# Substitutions in a nanobody modelled against a Chryseobacterium DUF2442 protein

The target was a DUF2442 domain-containing protein from Chryseobacterium: MKSFDIKEIIGNKGKIVFDDLSTIDISLGIENNIDNLKEDLLQVELVNGNLLDVGWNPSFDIEGYFNVCVIKDYDWMGPFYLKKCNQWNDLNELIKEAIKFNLEK

The starting binder was a nanobody (VHH): QVQLQESGGGLVQAGGSLRLSCAASGIIDRLNATAWYRQTPGKQRERIAIILPSGRIIYVDSVKGRFTISRDDAKNTMYLQMNSLIPEDTAVYYCNLGAKRNGLFENFWGRGTQVTVSS

Folding the sequences together gives this model.
Amino acid sequence: MKSFDIKEIIGNKGKIVFDDLSTIDISLGIENNIDNLKEDLLQVELVNGNLLDVGWNPSFDIEGYFNVCVIKDYDWMGPFYLKKCNQWNDLNELIKEAIKFNLEK
Amino acid sequence: QVQLQESGGGLVQAGGSLRLSCAASGIIDRLNATAWYRQTPGKQRERIAIILPSGRIIYVDSVKGRFTISRDDAKNTMYLQMNSLIPEDTAVYYCNLGAKRNGLFENFWGRGTQVTVSS
């Protein structure tokens, strides 16, 4: 409710590369967190070797969006999964969806 | 703009060794993946080794145990040590950097360096 529990969401499905997302107080909303909203918020190496990556783009821009993506086969030219949102609740669901999508492929 | 330049290619006898270098210049985002590819005439370019942002290293089976990928982040330089070379390793070798830039994932390629392994 007040913050993401990234360790719980990921569980044994990946190894966290970095996590600046779980320290954000999401009860303050987007506007009051804008100074924390940068392009590199979360990256996880998933168990099949694909990468989950979450960021806010453009950094520190109230008109920005969260990008939730999965990179498959280390193909940095285009994400295997890419969805955007601009709300905390939507972000939580997109992260879960991206992990589920990655495991079912 | 990121620019990559390979060096260290050449002619070598089978069983020999060669060390490739790839120097990167320009703006490099905090997180990237670095890789070596090779291409023989008439075939698609093949990724043979990669260093993931986590530091994890993956090789294709055909080079595992013979090739070693590494990088020196302070020098923005990536290396490929190639040992026990065989004629089938003859190819143009390309370095590749996959980086996140302005919220987008981009690939950067070197011009390639020829490796020729004589029997």

The site combined β-strands and loops, with an acidic group of target residues (Glu39, Asp40, Glu45, Asp53) and a largely hydrophobic one (Phe18, Cys69, Ile71, Tyr74, Trp76, Met77). The nanobody met it with all three complementarity-determining regions (CDRs) and framework Arg47. Residues are numbered sequentially along each chain, without an antibody numbering scheme.

All structures and effects on binding were a prediction model's estimates, presumably reasonable but never measured. Each mutant was built on the best nanobody so far, the incumbent, and compared with it.

## 1. L52F

L52F was predicted to diminish binding, and the starting design remained the incumbent. Leu52 in the binder's CDR2 had rested against target Tyr74. Although two aromatic rings can stack favourably, the model could not place this mutant with confidence. The wider, more rigid phenylalanine may have fitted poorly beside the tyrosine.

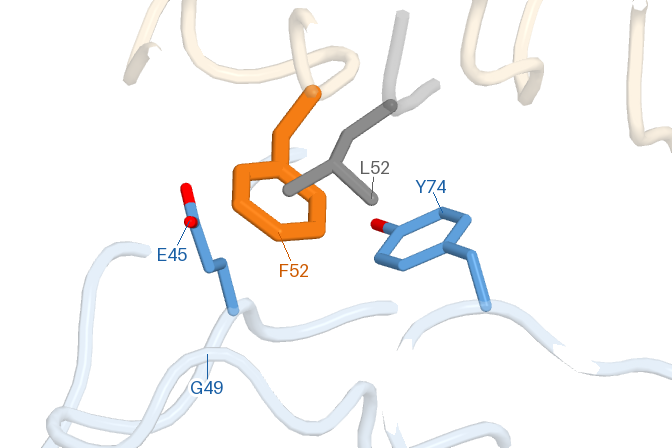
L52F, with the old side chain in gray, the new one in orange and target Glu45, Gly49 and Tyr74 in blue. Only one of the repeated predictions is pictured each time, with dashes for its possible hydrogen bonds; the text goes by what most predictions agree on, which may be fewer bonds.

## 2. A33P+S54N+N102R+G103A

With A33P+S54N+N102R+G103A, predicted affinity decreased, and the set was discarded. Binder Ala33 had lain against target Trp76, while binder Ser54 and the Gly103 backbone had hydrogen-bonded to target Glu45 and Glu39, respectively. Binder Asn102 had only grazed the surface. No reliable complex emerged. Adding proline and removing glycine both restrict a backbone and may have distorted the loops, but no single substitution could be blamed.

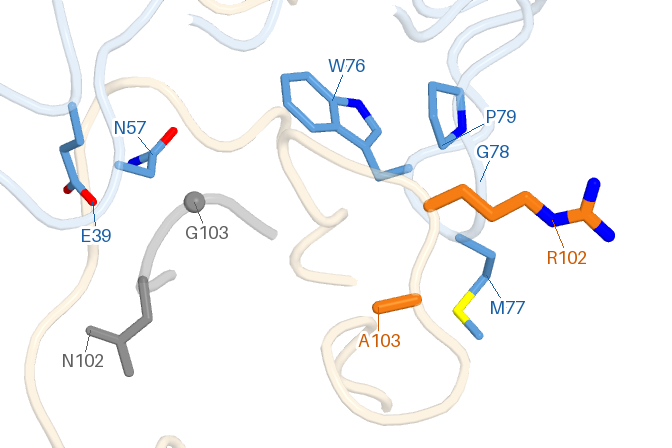
N102R and G103A, overlaid on the incumbent's pose, near target Glu39, Asn57, Trp76 and Met77.

## 3. S54K

The S54K mutant was less likely to bind, by the model, and was not kept. The hydroxyl of binder Ser54 had formed a hydrogen bond with target Glu45. Lysine could in principle pair with that carboxylate, yet the mutant's position on the target was uncertain. A short polar group probably suited the spacing better than a long charged one.

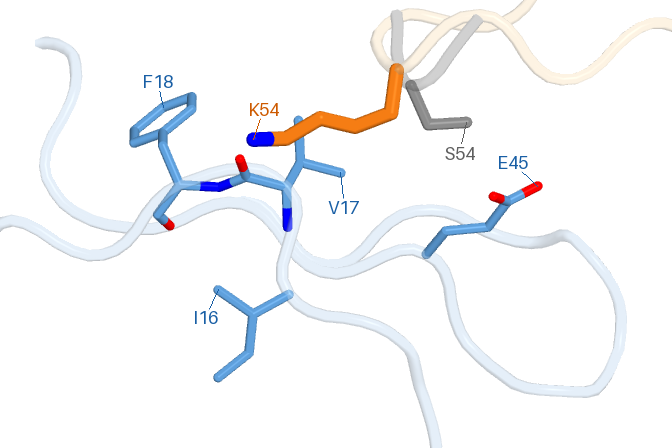
S54K, overlaid on the incumbent's pose, with target Ile16, Val17, Phe18 and Glu45.

## 4. L31I+L52R+R56T+N102G

L31I+L52R+R56T+N102G was predicted to boost binding and became the incumbent. The salt bridge to target Glu45 passed from binder position 56 to the new Arg52, which also preserved the contact leucine had made with target Tyr74. Arginine suits such a spot because its hydrocarbon stem can lie along a ring while its tip pairs with an acid. In the binder, Thr56 and Gly102 made only glancing contact, and Ile31 lost leucine's contact with target Phe18.

Elsewhere, binder Pro53 and Ser54 gained contacts with target Val17 and Lys15, respectively, and binder Lys100 gained a salt bridge to target Asp40. The rearranged CDR2 was a plausible source of the improvement, although the four substitutions were not tested separately.

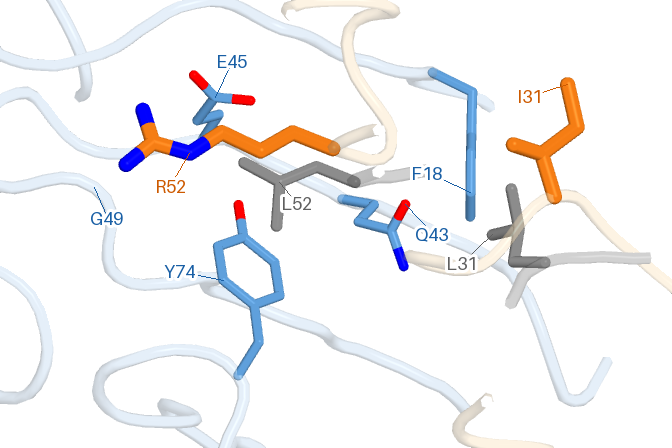
L52R and L31I with target Phe18, Gln43, Glu45 and Tyr74.

## 5. I28F

I28F probably decreased predicted affinity, so the incumbent stood. Neither side chain at this binder CDR1 position touched the target consistently. Binder Lys100 lost its packing against target Glu39 and its salt bridge to target Asp40, but the contacts did not reveal how the substitution would cause this.

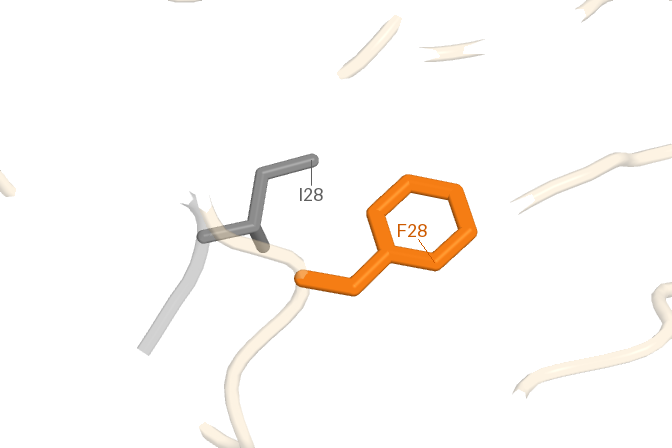
I28F, with the earlier binder overlaid on the new pose and no target residue near enough to draw.

## 6. R30N+I50F+T56E+L104H

R30N+I50F+T56E+L104H was expected to reduce affinity greatly and was rejected. Binder Arg30 had lain against target Phe18 and formed a salt bridge with target Asp40, whereas asparagine offered only a hydrogen bond to the acid. Binder Phe50 still met target Tyr74, but binder Glu56 brought a negative charge close to target Glu45, and binder His104 lost leucine's contact with target Leu82. Binder Ala33 also parted from target Trp76. Repulsion and lost contacts together presumably outweighed a new backbone hydrogen bond between binder Ser54 and target Glu45.

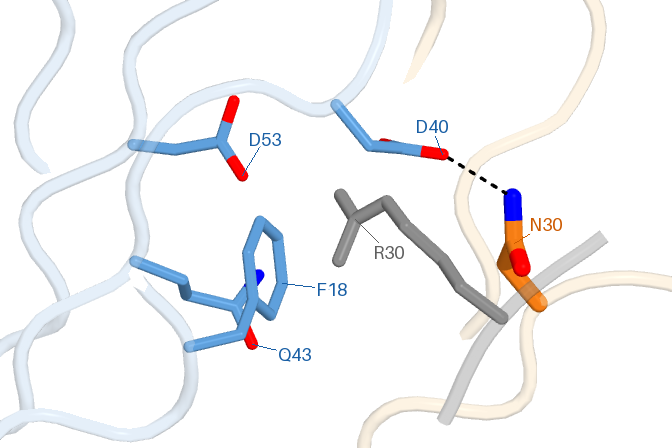
R30N with target Phe18, Asp40, Gln43 and Asp53.

## 7. F105L

Predicted affinity fell with F105L, and phenylalanine was retained. Phe105 in the binder's CDR3 had nestled against target Asp53, Cys69, Ile71 and Trp76. Leucine no longer reached the cysteine, suggesting that it filled this mostly hydrophobic patch less completely. A hydrogen bond gained between binder Asn107 and the backbone of target Trp76 did not compensate.

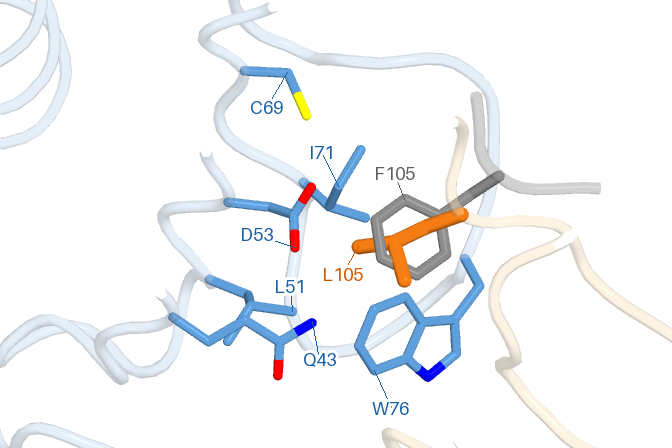
F105L with target Asp53, Cys69, Ile71 and Trp76.

## 8. R30K+P53H+L97F+G102F

By the model, R30K+P53H+L97F+G102F was far less likely to bind, and it was dropped. Binder Arg30 had engaged target Phe18 and Asp40, and binder Pro53 had sat against target Val17, Leu51 and Tyr74. Binder Leu97 and Gly102 had been marginal to the interface. Three new aromatic side chains may have crowded the loops, but without a dependable structure the cause remained open.

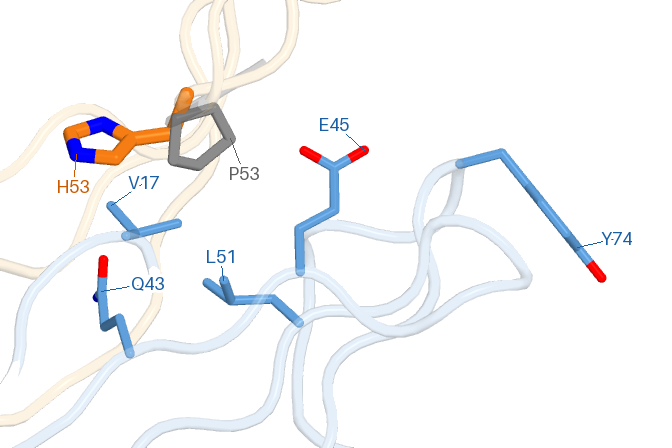
P53H with target Val17, Gln43, Glu45, Leu51 and Tyr74.

## 9. T34V+R52L+P53I+G102N

T34V+R52L+P53I+G102N was predicted to diminish binding and was not adopted. Restoring binder Leu52 preserved contact with target Tyr74 but removed the salt bridge to target Glu45. Binder Ile53 touched target Val17 without reaching Leu51 or Tyr74 as proline had, and binder Ser54 lost contact with target Lys15. Binder positions 34 and 102 made little or no contact in either form, so the thinner CDR2 interface seemed the likeliest explanation.

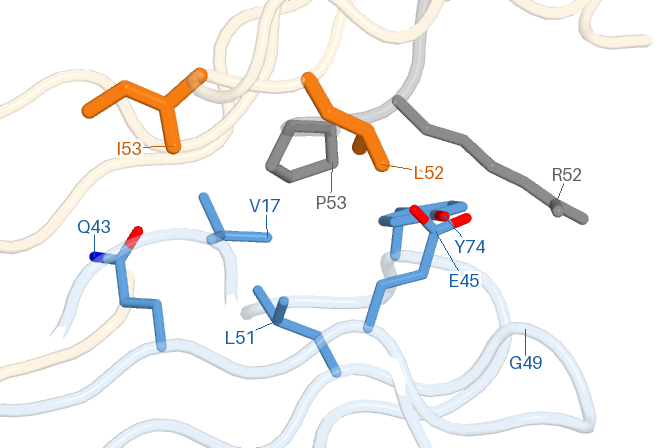
P53I and R52L with target Val17, Glu45, Leu51 and Tyr74.

## 10. R30H

R30H lowered predicted affinity, and arginine stayed. Binder His30 hydrogen-bonded to target Asp40 and Gln43, but lacked arginine's salt bridge to the former and its contact with target Phe18. Histidine is shorter and mostly uncharged at neutral pH, so this CDR1 position appeared to benefit from reach, positive charge or both.

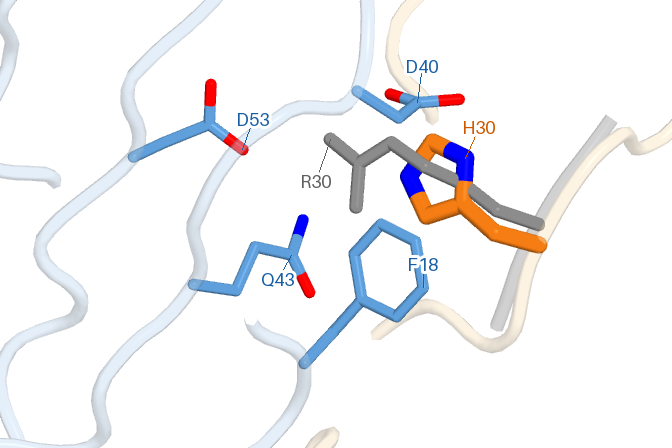
R30H with target Phe18, Asp40, Gln43 and Asp53.

## 11. N107D

N107D was expected to enhance affinity and was carried forward in the new incumbent. Asp107 in the binder's CDR3 lay against target Trp76 and Met77, just as asparagine had. The two side chains are nearly identical in shape, but aspartate carries a negative charge. No new salt bridge appeared, and the contacts did not explain the gain.

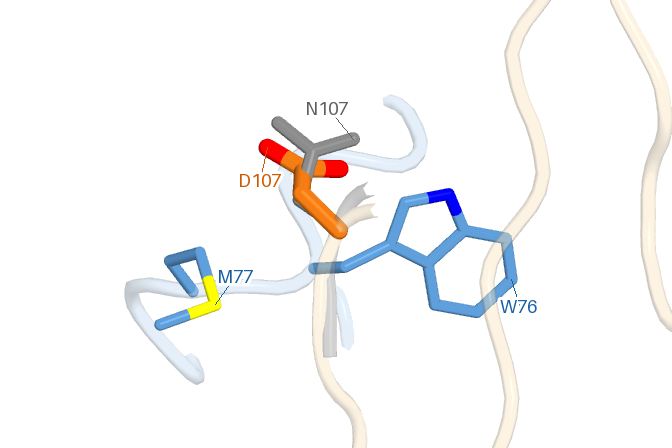
N107D with target Trp76 and Met77.

## 12. T34V

T34V left predicted affinity essentially unchanged and was not retained. Replacing a hydroxyl with a methyl group preserved the branched shape of binder residue 34, and neither form made lasting contact with the target. This suggested that the decline in mutant 9 had come from the accompanying substitutions.

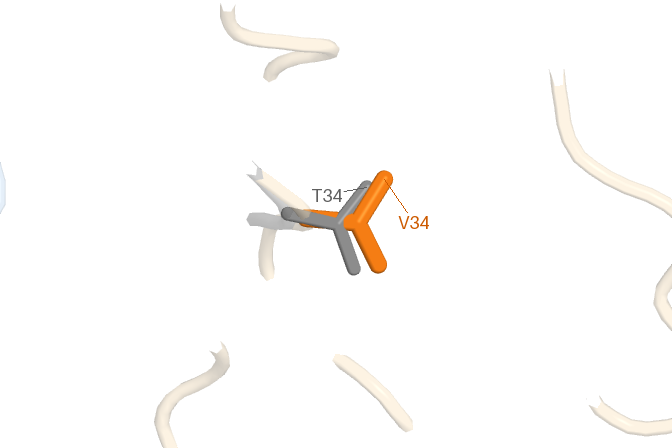
T34V, with no target residue near enough to draw.

## 13. A33P+R52K+T56S+N96G

Predicted affinity decreased sharply with A33P+R52K+T56S+N96G, leaving the incumbent in place. Binder Pro33 still met target Tyr74 and Trp76, and binder Lys52 reproduced arginine's contacts, including the salt bridge to target Glu45. Binder positions 56 and 96 lost only faint contacts. These differences hardly accounted for so large a decline. Proline at 33 or glycine at 96 may instead have unsettled the nanobody's own backbone.

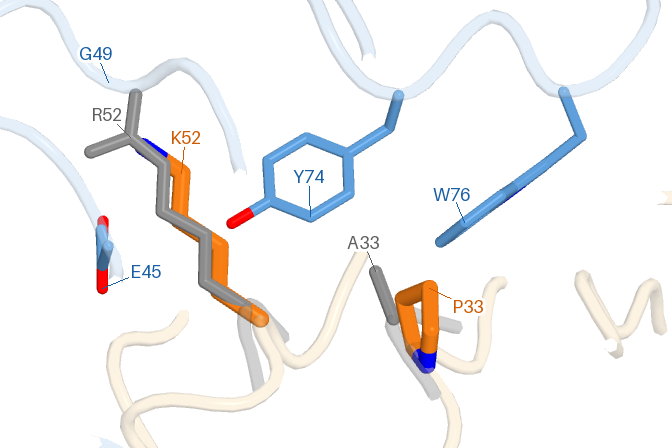
R52K and A33P with target Glu45, Gly49, Tyr74 and Trp76.

## 14. G103K

G103K was predicted to diminish binding severely and was discarded. In the incumbent, the backbone of binder Gly103 hydrogen-bonded to target Asn67; for the mutant, the model found no convincing arrangement. Glycine permits close approach and backbone angles that other residues disfavour, and lysine may have denied CDR3 either advantage.

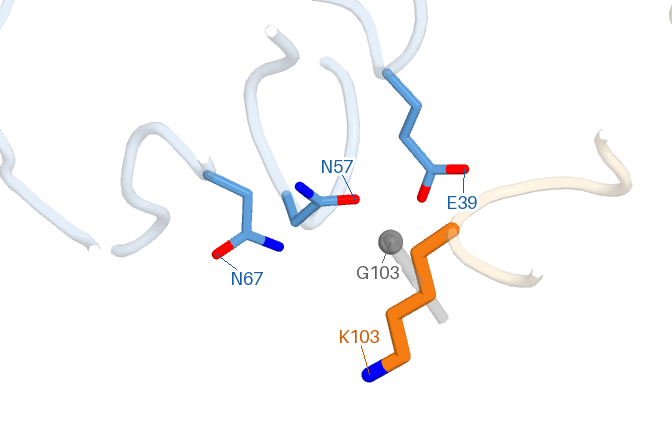
G103K with target Glu39, Asn57 and Asn67.

## 15. L104V

The model judged L104V less likely to bind, so leucine was kept. Binder Leu104 had rested on target Leu82, which the shorter valine did not consistently reach. The neighbouring hydrogen bond from binder Gly103 to target Asn67 also disappeared, and binder Lys100 gained packing against target Asp53 but lost its salt bridge to target Asp40. Leucine may therefore have helped to hold the whole loop in position.

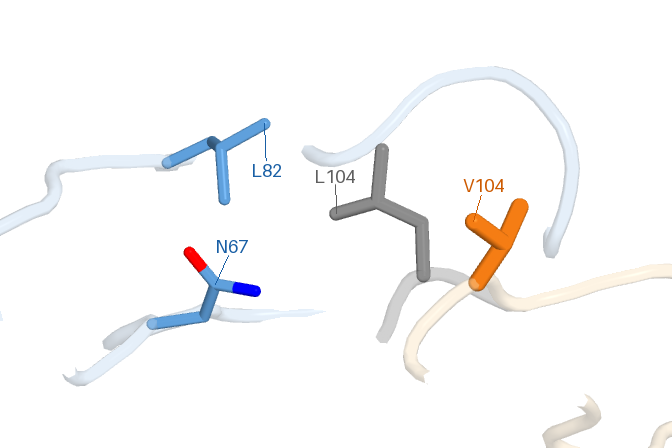
L104V with target Asn67 and Leu82.

## 16. I28F

I28F, now made in a binder carrying Asp107, produced no appreciable change in predicted affinity and was not adopted. Once again, neither isoleucine nor phenylalanine engaged the target steadily. Taken with the probable decline in mutant 5, this suggested that a ring here had nothing to offer.

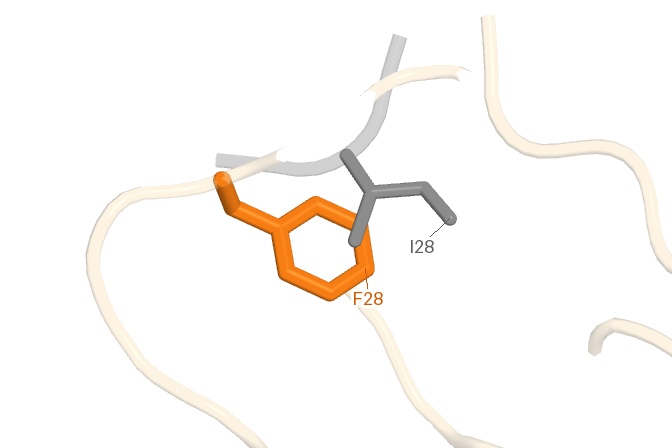
I28F, with no target residue close enough to be shown.

## 17. N32L+R52L+G98D+F105P

N32L+R52L+G98D+F105P was expected to reduce affinity markedly and was rejected. Binder Asn32 had hydrogen-bonded to target Gln43, and binder Arg52 had paired with target Glu45; a leucine side chain can do neither. Proline removed the ring of binder Phe105, while binder Asp98 introduced a charge where glycine had brushed target Trp76. The complex could not be modelled reliably, and any of these changes might have contributed.

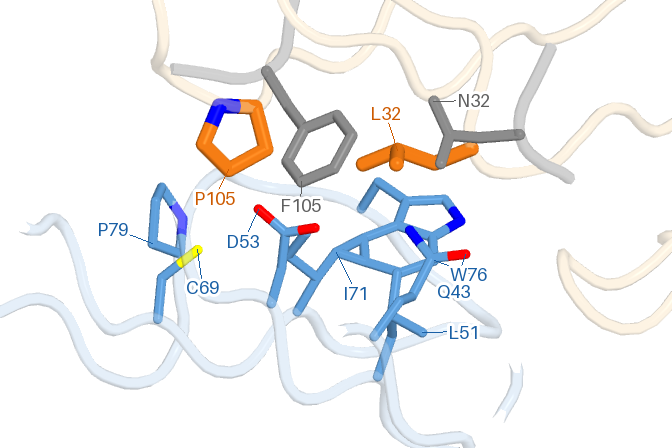
F105P and N32L with target Gln43, Asp53, Cys69, Ile71 and Trp76.

## 18. A33L+S54F+T56L+F105L

A33L+S54F+T56L+F105L made the nanobody much less likely to bind, by the model, and was set aside. Binder Ala33 had fitted against target Tyr74 and Trp76, and binder Ser54 had hydrogen-bonded to target Glu45, which binder Thr56 only skimmed. No trustworthy placement was obtained. Larger nonpolar groups may have obstructed this face, adding to the penalty already seen for F105L alone.

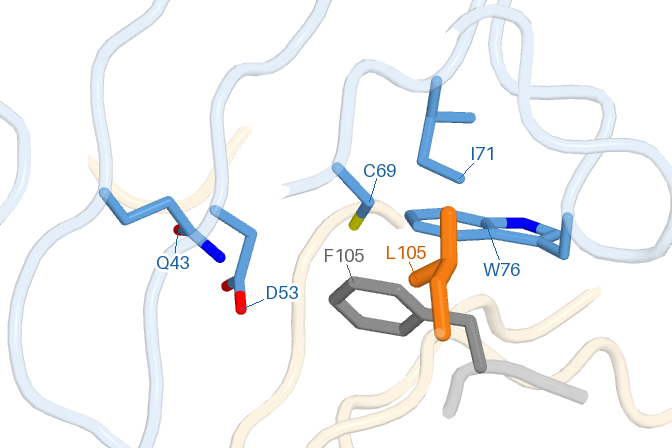
F105L, overlaid on the incumbent's pose, with target Asp53, Cys69, Ile71 and Trp76.

## 19. N96R

N96R caused a large decrease in predicted affinity and was not kept. Binder Asn96, at the base of CDR3, had scarcely touched target Trp76, yet the mutant could not be positioned with confidence. So slight a contact did not explain the result. Because glycine here had also accompanied a steep decline in mutant 13, asparagine may have supported the local structure.

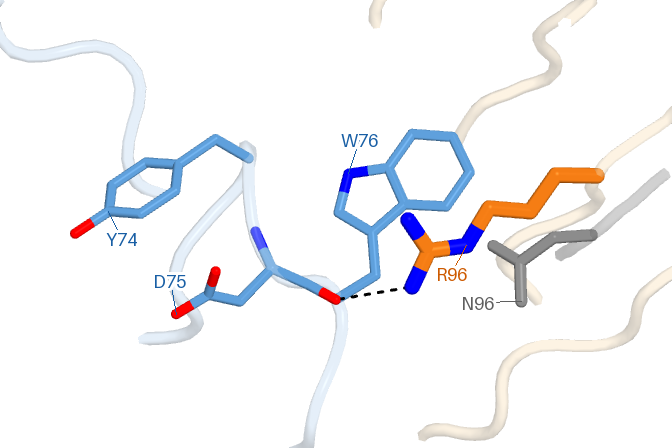
N96R with target Tyr74, Asp75 and Trp76.

## The resulting design and the target's preferences

The best design was mutant 11, which carried L31I+L52R+R56T+N102G+N107D: QVQLQESGGGLVQAGGSLRLSCAASGIIDRINATAWYRQTPGKQRERIAIIRPSGTIIYVDSVKGRFTISRDDAKNTMYLQMNSLIPEDTAVYYCNLGAKRGGLFEDFWGRGTQVTVSS

By the model, it was far more likely to bind than the starting nanobody, although its interface was predicted with only moderate confidence.

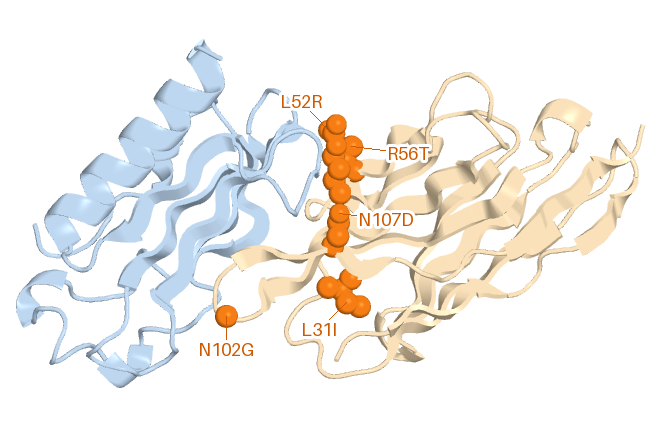
The whole final complex, with the target in pale blue, the binder in pale orange and side chains that differ from the start as orange spheres.

The predictions favoured long basic side chains placed precisely opposite the target's acids. Binder Arg30 paired with target Asp40 while lying against Phe18, and binder Arg52 did the same with target Glu45 and Tyr74, although its benefit was seen only in combination. Binder Lys100 bridged to target Asp40 and Asp53, and binder Arg47 to target Asp73, but neither was varied.

For the hydrophobic surface, the predictions favoured an aromatic ring at binder position 105, against target Cys69, Ile71 and Trp76, and the reach of leucine at binder position 104, against target Leu82. Binder Pro53 covered target Val17, Leu51 and Tyr74, with binder Ala33 and Ile50 also meeting the tyrosine. The model preferred small residues at the hydrogen bonds made by binder Ser54 and Gly103 and, for reasons that remained unclear, aspartate over asparagine at binder position 107.

The binder changes to avoid, on these predictions, were shortening the side chains at 30, 104 or 105, placing phenylalanine at 52, and adding long basic residues at 54, 96 or 103, despite the acidity of the site. Evidence from combined substitutions also argued, less firmly, against proline or bulk at 33 and against an acid at 56, next to target Glu45.